# Reshaping an antibody interface against a DUF4936 protein

The target, a DUF4936 domain-containing protein from unclassified Burkholderiales: MFIYFRLTGSRATEALQRLGAMQADLRARHPGLTARLLARTDSQDSTEPTWMEVYEHAHGLSEAFLADLRAAVQALPAGLIGPRHTESFAEFRLPTGHAT

The starting antibody Fv: VH: DVKLQESGGGLVQPGGSLKLSCAASGFTVSDDLMSWVRQTPEKRLEWVAYILPDTDITYYPDTVKGRFTISRDNAKNTLYLQMNSLKEDTAMYYCARDNPWSPTILGMDVWGAGTTVTVSS VL: DIQMTQSPSSLSASLGGKVTITCKASQDINKNLAWYQHKPGKGPRLLIHYASSLVPGIPSRFSGSGSGRDYSFSISNLEPEDIATYYCLQSYTLYTFGGGTKLEIK

Modelled complex:
Amino acid sequence: MFIYFRLTGSRATEALQRLGAMQADLRARHPGLTARLLARTDSQDSTEPTWMEVYEHAHGLSEAFLADLRAAVQALPAGLIGPRHTESFAEFRLPTGHAT
Amino acid sequence: DVKLQESGGGLVQPGGSLKLSCAASGFTVSDDLMSWVRQTPEKRLEWVAYILPDTDITYYPDTVKGRFTISRDNAKNTLYLQMNSLKEDTAMYYCARDNPWSPTILGMDVWGAGTTVTVSS
Amino acid sequence: DIQMTQSPSSLSASLGGKVTITCKASQDINKNLAWYQHKPGKGPRLLIHYASSLVPGIPSRFSGSGSGRDYSFSISNLEPEDIATYYCLQSYTLYTFGGGTKLEIK
């Protein structure tokens, strides 16, 4: 699951702290969760950057996780991040070379 | 065990350039928000730059924007401050670590001892 | 840009006494405020973060409070090691330090 949003770049320190703490808590409560935070680097000035949250689980994202994520986002300070745009994907099982 | 050590300070003429280094040990410099802060002769502290974790995204106050560049070399685990067009920039320069991922401490929790820059003719 | 007005610029107090330092922000900074101690020859030391949260290992005689634009920092039971300059820092948007308060003990 991929979630992107814009924010005021000068607020980056608090945004990193709050989103980092949120993802650390979600990882602790949901064993096997992958949670990542990315910054877009290819087209935006630093005054209103685009960031992305990425959430993955080998068994799919549970309803319990989705409820916890919604609650955690609602607990963020108002206006810290812009509107969140959520996109969900399914992975193709591609052939990969084995390291030997 | 986490330590920061600045170097590269010295005497420089107005309009000159100087590059400061900050060697980090006990942590990976790319994992944290890294800052440069200076203390002026008037004993004021002024933030002059920071660089976000894992990215090359940087921020500056207007007083140094366009003249100073913060960067890091992850292979050397070292933070840099390139200072150009020096003028009223005489100060003790500190590097500092801010761990935004910490669940318990929010701020610049590790500092170096500083390196002195003197701009005079 | 956020301006920070720190008061007083200097003060003198007796051992065992109590002092209070204030910082006023030019706008609401929602407790994004820290307090630092600075002694000559060393880097600054973080004492308090998020207005009132004491850093682990810092003595409990240090305290902070405030919200919105108005913040206070206090040291009780003053000790000789508390001789330093103290600074507030806002981190709501970029970083801005207060002007500093030099503490002397007579």
């Amino acid at each position: 699951m991929f979630i992107y949003f814009r924010l005021t770049g000068s607020r980056a320190t608090e945004a990193l702290q709050r989103l980092g703490a949120m993802q650390a808590d979600l990882r602790a409560r949901h064993p096997g969760l992958t949670a990542r935070l990315l910054a877009r680097t290819d087209s935006q000035d630093s005054t209103e950057p685009t960031w992305m949250e990425v959430y993955e689980h080998a068994h799919g994202l549970s309803e319990a996780f989705l409820a916890d994520l919604r609650a955690a986002v609602q607990a963020l300070p108002a206006g810290l991040i812009g509107p969140r745009h959520t996109e969900s994907f399914a992975e193709f099982r591609l052939p990969t070379g084995h390291a030997t | 065990d986490v330590k920061l050590q600045e170097s590269g300070g010295g005497l420089v003429q107005p309009g000159g350039s100087l590059k400061l280094s900050c060697a980090a040990s006990g942590f990976t410099v790319s994992d944290d928000l890294m800052s440069w802060v200076r203390q002026t002769p008037e004993k004021r502290l002024e933030w002059v730059a920071y660089i976000l974790p894992d990215t090359d995204i940087t921020y500056y106050p207007d007083t140094v924007k366009g003249r100073f560049t913060i960067s890091r070399d992850n292979a050397k685990n070292t933070l840099y401050l390139q200072m150009n067009s020096l003028k009223e920039d005489t100060a003790m320069y500190y590097c500092a670590r801010d761990n935004p991922w910490s669940p318990t401490i929010l701020g610049m929790d590790v500092w170096g001892a500083g390196t002195t820059v003197t701009v005079s003719s | 840009d956020i301006q920070m007005t720190q008061s007083p610029s200097s003060l003198s107090a007796s051992l065992g006494g109590k002092v209070t330092i204030t910082c006023k922000a030019s706008q609401d900074i929602n407790k994004n405020l820290a307090w630092y101690q600075h002694k000559p020859g060393k880097g600054p030391r973080l004492l308090i973060h998020y207005a009132s949260s004491l850093v682990p290992g810092i003595p409990s005689r240090f305290s902070g409070s405030g919200s919105g634009r108005d913040y206070s920092f206090s040291i009780s039971n003053l000790e000789p090691e508390d001789i330093a300059t103290y600074y507030c820092l806002q981190s709501y948007t970029l970083y801005t330090f207060g002007g500093g308060t030099k503490l002397e003990i007579k």

The site centred on a target loop (Gly9, Ser10, Arg11) and the helix that followed it, from Ala12 to Ala21. Antibody residues are labelled heavy or light, with sequential numbering along each chain. Every structure here was computed, and every effect on binding was judged from a modelled interface rather than measured. Each variant was built on and compared with the best design so far, called the reference.

## 1. Heavy L33F/L106Y

Heavy Leu33 rested against target Thr13, and heavy Leu106 against target Gln17. Making both aromatic was predicted to diminish binding. The variant could not be placed reliably on the target, so neither larger side chain could be singled out.

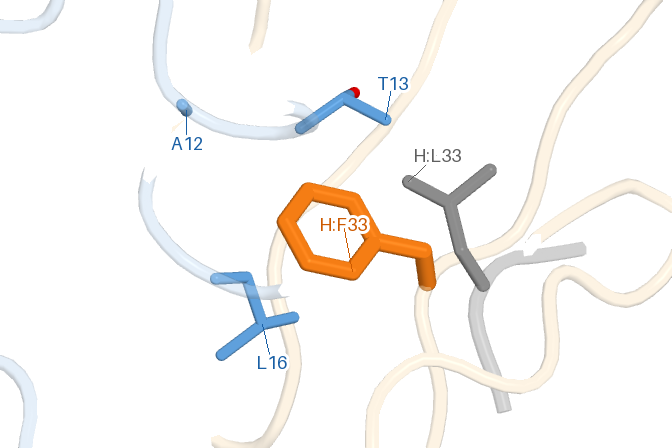
Heavy L33F near target Ala12, Thr13 and Leu16, with the old side chain gray, the new one orange and the target residues blue. Throughout, dashed lines are the polar contacts of just the one model drawn; the discussion ignores those that don't recur across predictions.

## 2. Heavy Y50R/L106S

Heavy Tyr50, hydrogen-bonded to target Thr13, became arginine, while heavy Leu106, against Gln17, became serine. Predicted binding was weaker, and the binding geometry uncertain. Either the added charge or the loss of nonpolar surface may have hurt.

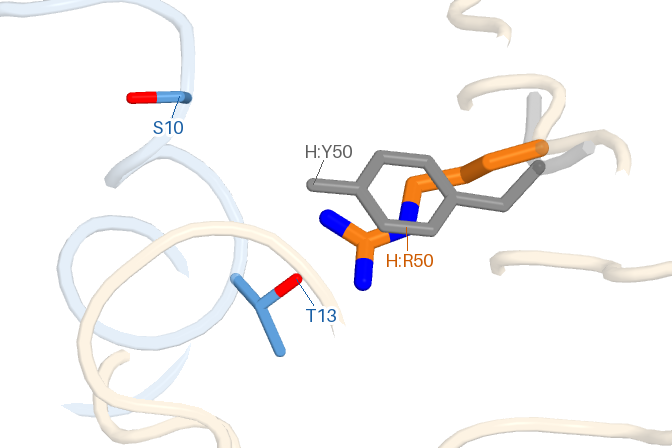
Heavy Y50R, overlaid on the reference pose, with target Ser10 and Thr13.

## 3. Heavy L106I / light Y92R

Heavy Leu106 lay against target Gln17; light Tyr92 leaned on target Arg11 and hydrogen-bonded to it through the backbone. With isoleucine and arginine in their places, the antibody was predicted to bind more weakly. No dependable contacts emerged, although repulsion between the new arginine and Arg11 was plausible.

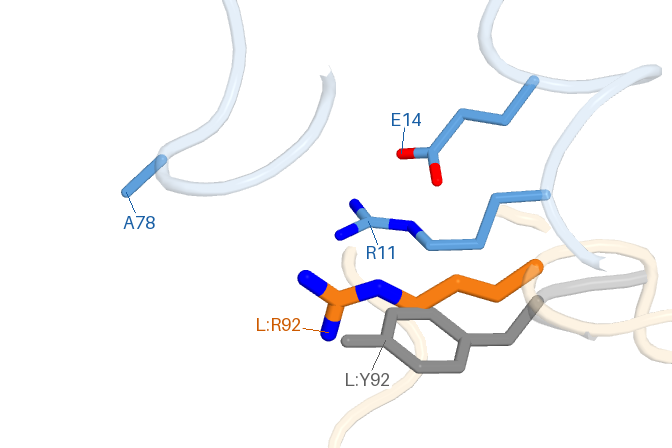
Light Y92R with target Arg11, Glu14 and Ala78.

## 4. Heavy L33S / light Y95Q

Heavy Leu33 and light Tyr95 both touched target Thr13. Exchanging them for smaller polar residues was predicted to be damaging. The complex was poorly defined, leaving reduced packing around the threonine as only a possible cause.

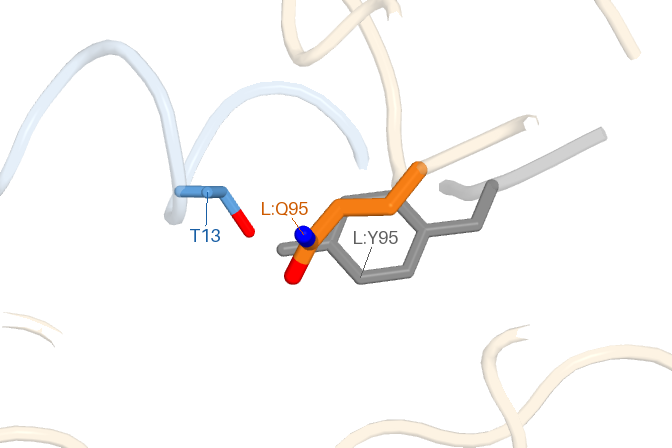
Light Y95Q beside target Thr13.

## 5. Heavy I105Y / light N32S

Heavy Ile105 had no consistent target partner, whereas light Asn32 hydrogen-bonded to target Glu14. With tyrosine and serine substituted, the modelled interface deteriorated and had no clear arrangement. Serine may have been too short to reach Glu14, but the tyrosine could also have been responsible. The starting design remained the reference.

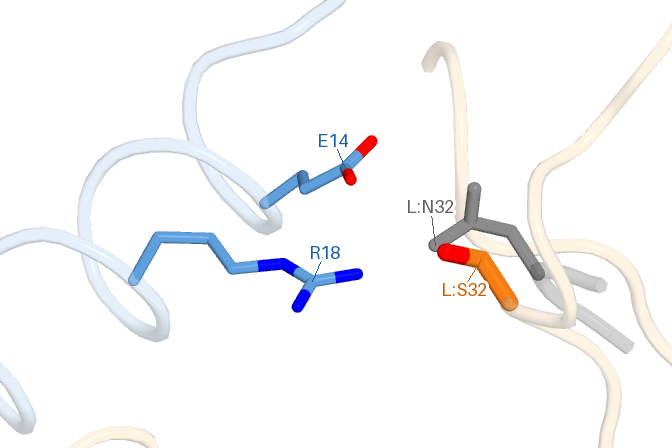
Light N32S with target Glu14 and Arg18.

## 6. Heavy I105S / light L94F

Heavy Ile105, without a regular contact, became serine. Light Leu94, which sat against target Ser10 and shared a backbone-to-backbone hydrogen bond with it, became phenylalanine. The pair was predicted to boost binding greatly, and this variant became the reference.

Light Phe94 kept both interactions, and heavy Ser105 found no lasting partner. Target Thr13 lost its hydrogen bond to heavy Tyr50 and its packing with light Tyr95. The ring may have fitted the target loop better, but the contacts did not explain so large a gain, and neither substitution was tested alone.

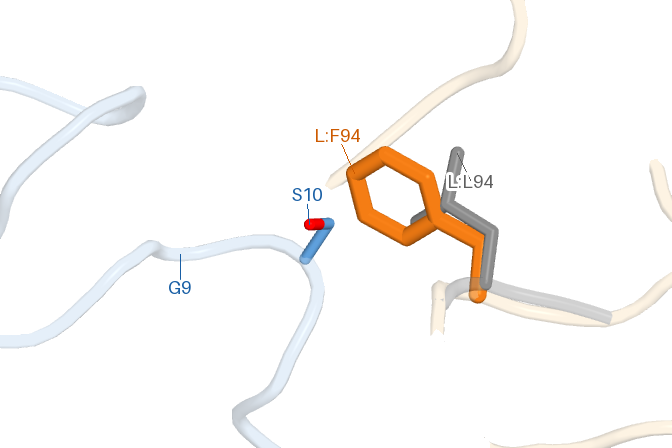
Light L94F with target Gly9 and Ser10.

## 7. Heavy L106F / light Y92L

Heavy Leu106 still touched target Gln17, and light Tyr92 now held target Arg11 with a side-chain hydrogen bond as well as its earlier contacts. Predicted binding was far weaker after the two substitutions, with no trustworthy placement. Leucine lacks tyrosine's ring and hydroxyl, which may have loosened the hold on Arg11, although heavy Phe106 could have contributed.

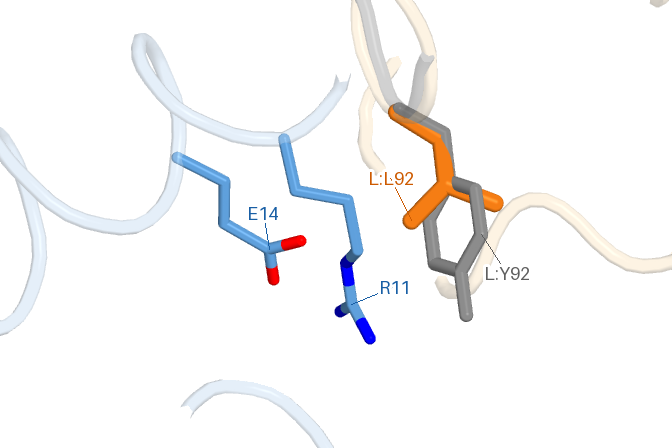
Light Y92L with target Arg11 and Glu14.

## 8. Light N32Y

Light Asn32, the hydrogen-bond partner of target Glu14, became tyrosine. This single substitution was predicted to be severely damaging. The new contacts could not be established, but the ring was probably too bulky for a position where a compact amide had met the carboxylate.

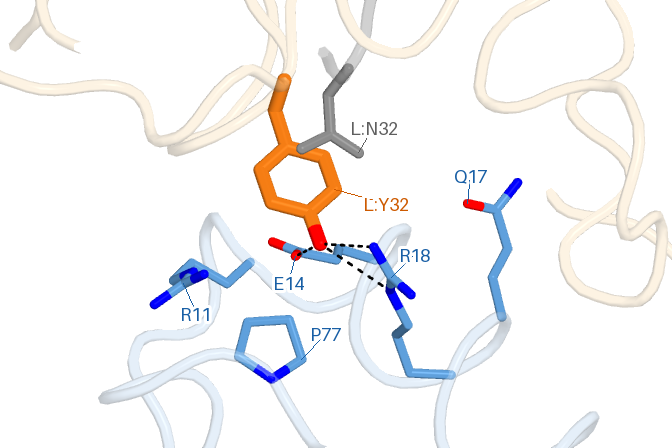
Light N32Y among target Arg11, Glu14, Gln17, Arg18 and Pro77.

## 9. Heavy L106Y / light T93D

In the reference, heavy Leu106 lay against target Gln17 and light Thr93 against target Ser10. Replacing them with tyrosine and aspartate was predicted to be advantageous, and both were carried forward.

Heavy Tyr106 preserved the Gln17 packing, while light Asp93 hydrogen-bonded to Ser10, a carboxylate being a good acceptor for serine. Either could have supplied the gain. Heavy L106Y had also appeared in variant 1, suggesting that the earlier loss came from heavy L33F or the different background.

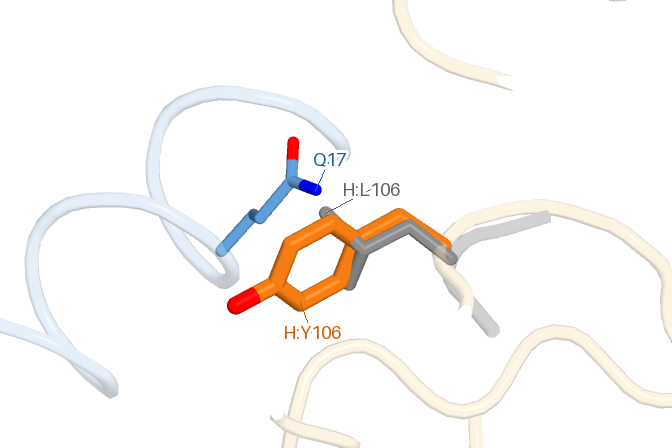
Heavy L106Y beside target Gln17.

## 10. Heavy D56P

Heavy Asp56, in CDR-H2, made no persistent contact with the target. With proline there, the antibody was predicted to bind more tightly, making it the new reference. Heavy Pro56 nestled against target Thr41, in a loop outside the central helix. That added packing probably helped, and proline may also have stiffened CDR-H2.

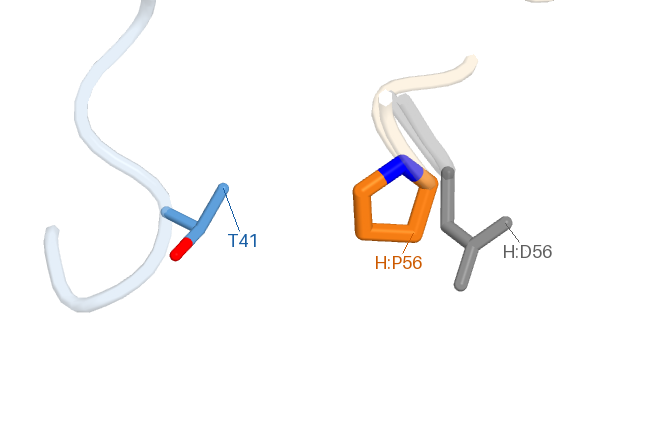
Heavy D56P beside target Thr41.

## 11. Heavy Y50L

Heavy Tyr50 by now only grazed target Gly9, Ser10, Ala12 and Thr13. When it became leucine, the modelled interface deteriorated, so tyrosine stayed.

Heavy Leu50 brushed Thr13 alone. Elsewhere, heavy Leu33 gained packing with Thr13, light Tyr95 a hydrogen bond to it, and light Phe94 packing with Gly9. These additions did not compensate, perhaps because the broad tyrosine filled space that leucine could not.

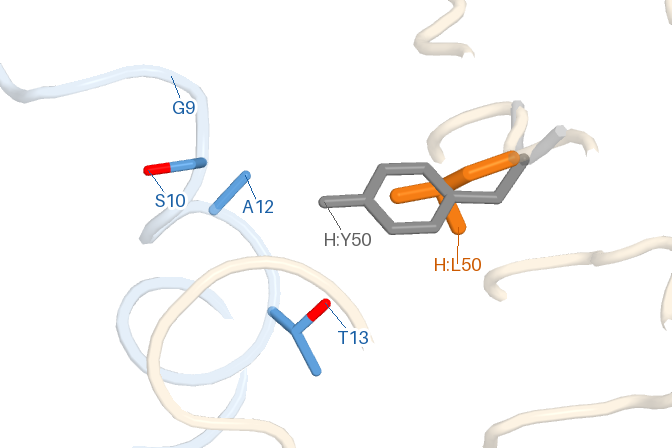
Heavy Y50L with target Gly9, Ser10, Ala12 and Thr13.

## 12. Heavy D32N/T104L

Neither heavy Asp32 nor heavy Thr104 engaged the target consistently. With asparagine and leucine in their places, predicted binding was stronger, and both joined the reference.

The new residues also lacked stable target contacts. However, heavy Tyr106 gained a hydrogen bond to the backbone of target Gln17, while heavy Pro100 lost its packing with that residue. An indirect adjustment of CDR-H3 was plausible, though it could not be assigned to either substitution.

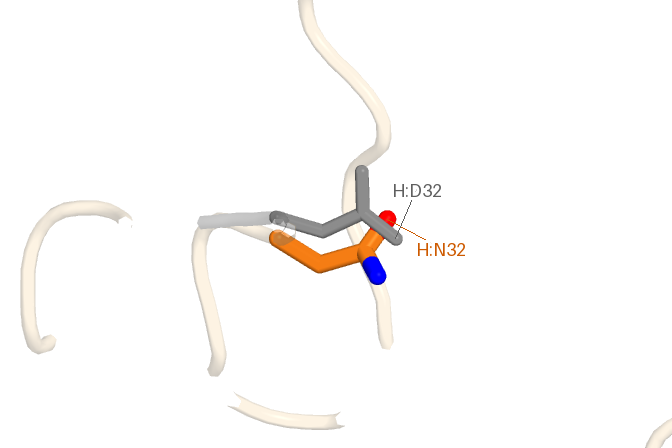
Heavy D32N, with no target residue near enough to be drawn.

## 13. Heavy L52N/Y106L

Heavy Leu52, which covered target Ala12, became asparagine. Heavy Tyr106, which lay along target Gln17 and bonded to its backbone, reverted to leucine. The combination was predicted to diminish binding sharply and left the pose unresolved. Asparagine may have been a poor partner for alanine's methyl group, and leucine had no hydroxyl to offer Gln17.

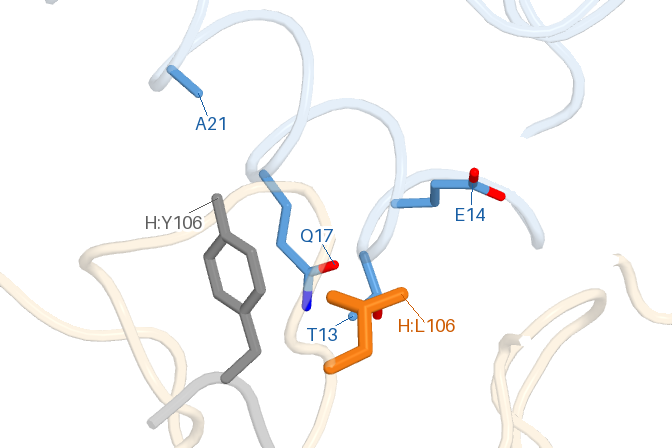
Heavy Y106L, overlaid on the reference pose, with target Thr13, Glu14, Gln17 and Ala21.

## 14. Heavy Y50M/Y106N

Heavy Tyr50 skimmed target Gly9, Ser10, Ala12 and Thr13, while heavy Tyr106 held target Gln17. With methionine and asparagine instead, the variant was predicted to bind much more weakly.

Heavy Met50 grazed only Thr13. Heavy Asn106 still touched Gln17 and hydrogen-bonded to it, but no longer to its backbone. New packing of heavy Tyr59 with target Ser46 and light Phe94 with target Gly9 did not offset the change. The loss of one or both aromatic side chains probably mattered, consistent with variants 11 and 13.

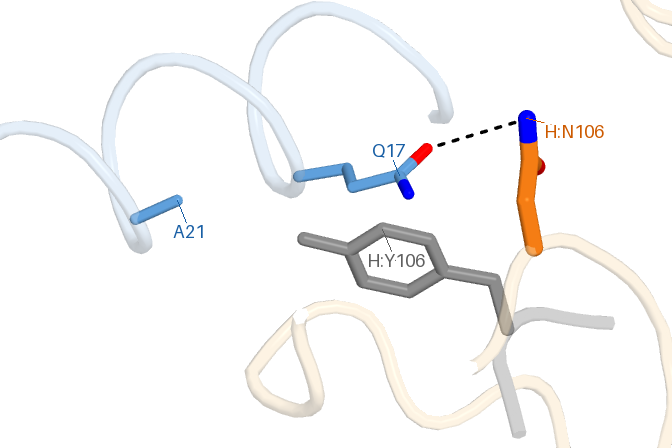
Heavy Y106N with target Gln17 and Ala21.

## 15. Light D93R/F94G

Light Asp93 and Phe94 both hydrogen-bonded to target Ser10, and Phe94 also pressed against it. Substituting arginine and glycine was predicted to be highly damaging, and no reliable complex emerged. Reversing the charge near target Arg11 may have caused repulsion, while glycine removed the ring and may have loosened CDR-L3.

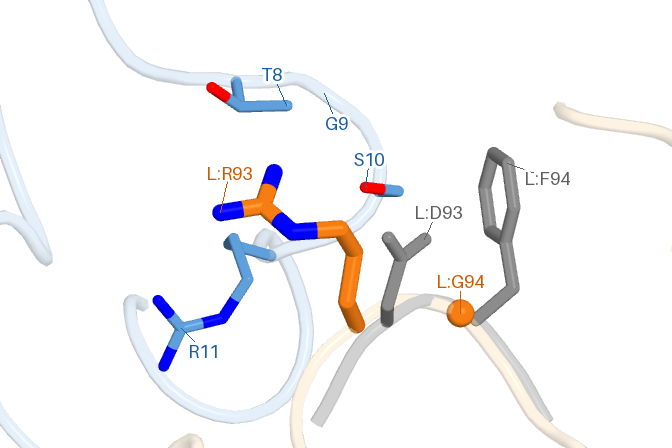
Light D93R/F94G, overlaid on the reference pose, with target Thr8, Gly9, Ser10 and Arg11.

## The resulting design

Variant 12 was the best overall: VH: DVKLQESGGGLVQPGGSLKLSCAASGFTVSDNLMSWVRQTPEKRLEWVAYILPDTPITYYPDTVKGRFTISRDNAKNTLYLQMNSLKEDTAMYYCARDNPWSPLSYGMDVWGAGTTVTVSS VL: DIQMTQSPSSLSASLGGKVTITCKASQDINKNLAWYQHKPGKGPRLLIHYASSLVPGIPSRFSGSGSGRDYSFSISNLEPEDIATYYCLQSYDFYTFGGGTKLEIK

It carried heavy D32N/D56P/T104L/I105S/L106Y and light T93D/L94F. Its interface was modelled with confidence, and its predicted binding was far stronger than that of the starting antibody.

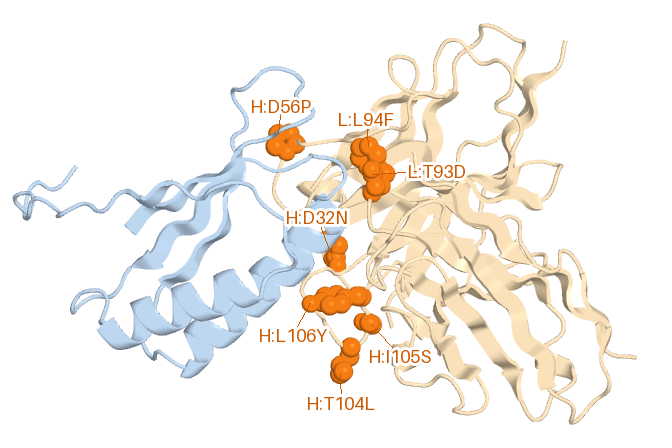
The final complex, with the target pale blue, the antibody pale orange and the side chains that differ from the start as orange spheres.

## What this target wants from a binder

At the target's Gly9–Arg11 loop, the predictions favored aromatic residues flanking a small acceptor: light Tyr92 on Arg11, and light Asp93 and Phe94 on Ser10, with heavy Tyr59 covering Gly9. Along the target helix, they favored nonpolar packing from heavy Leu52 on Ala12 and from heavy Pro53, Pro100 and Trp101 on Leu16, although those last three and Tyr59 were never varied. The helix's polar residues were met by compact light Asn32 at Glu14 and by heavy Tyr106 at Gln17.

Single substitutions gave the clearest guidance: use proline at heavy 56 to reach target Thr41, keep tyrosine over leucine at heavy 50, and avoid a bulky ring at light 32. Paired substitutions argued more tentatively against arginine at light 92 or 93, a polar residue at heavy 52, and removing the rings at light 92, light 94 or heavy 106. Extra contacts did not guarantee stronger predicted binding, and changes outside the contact surface could improve it.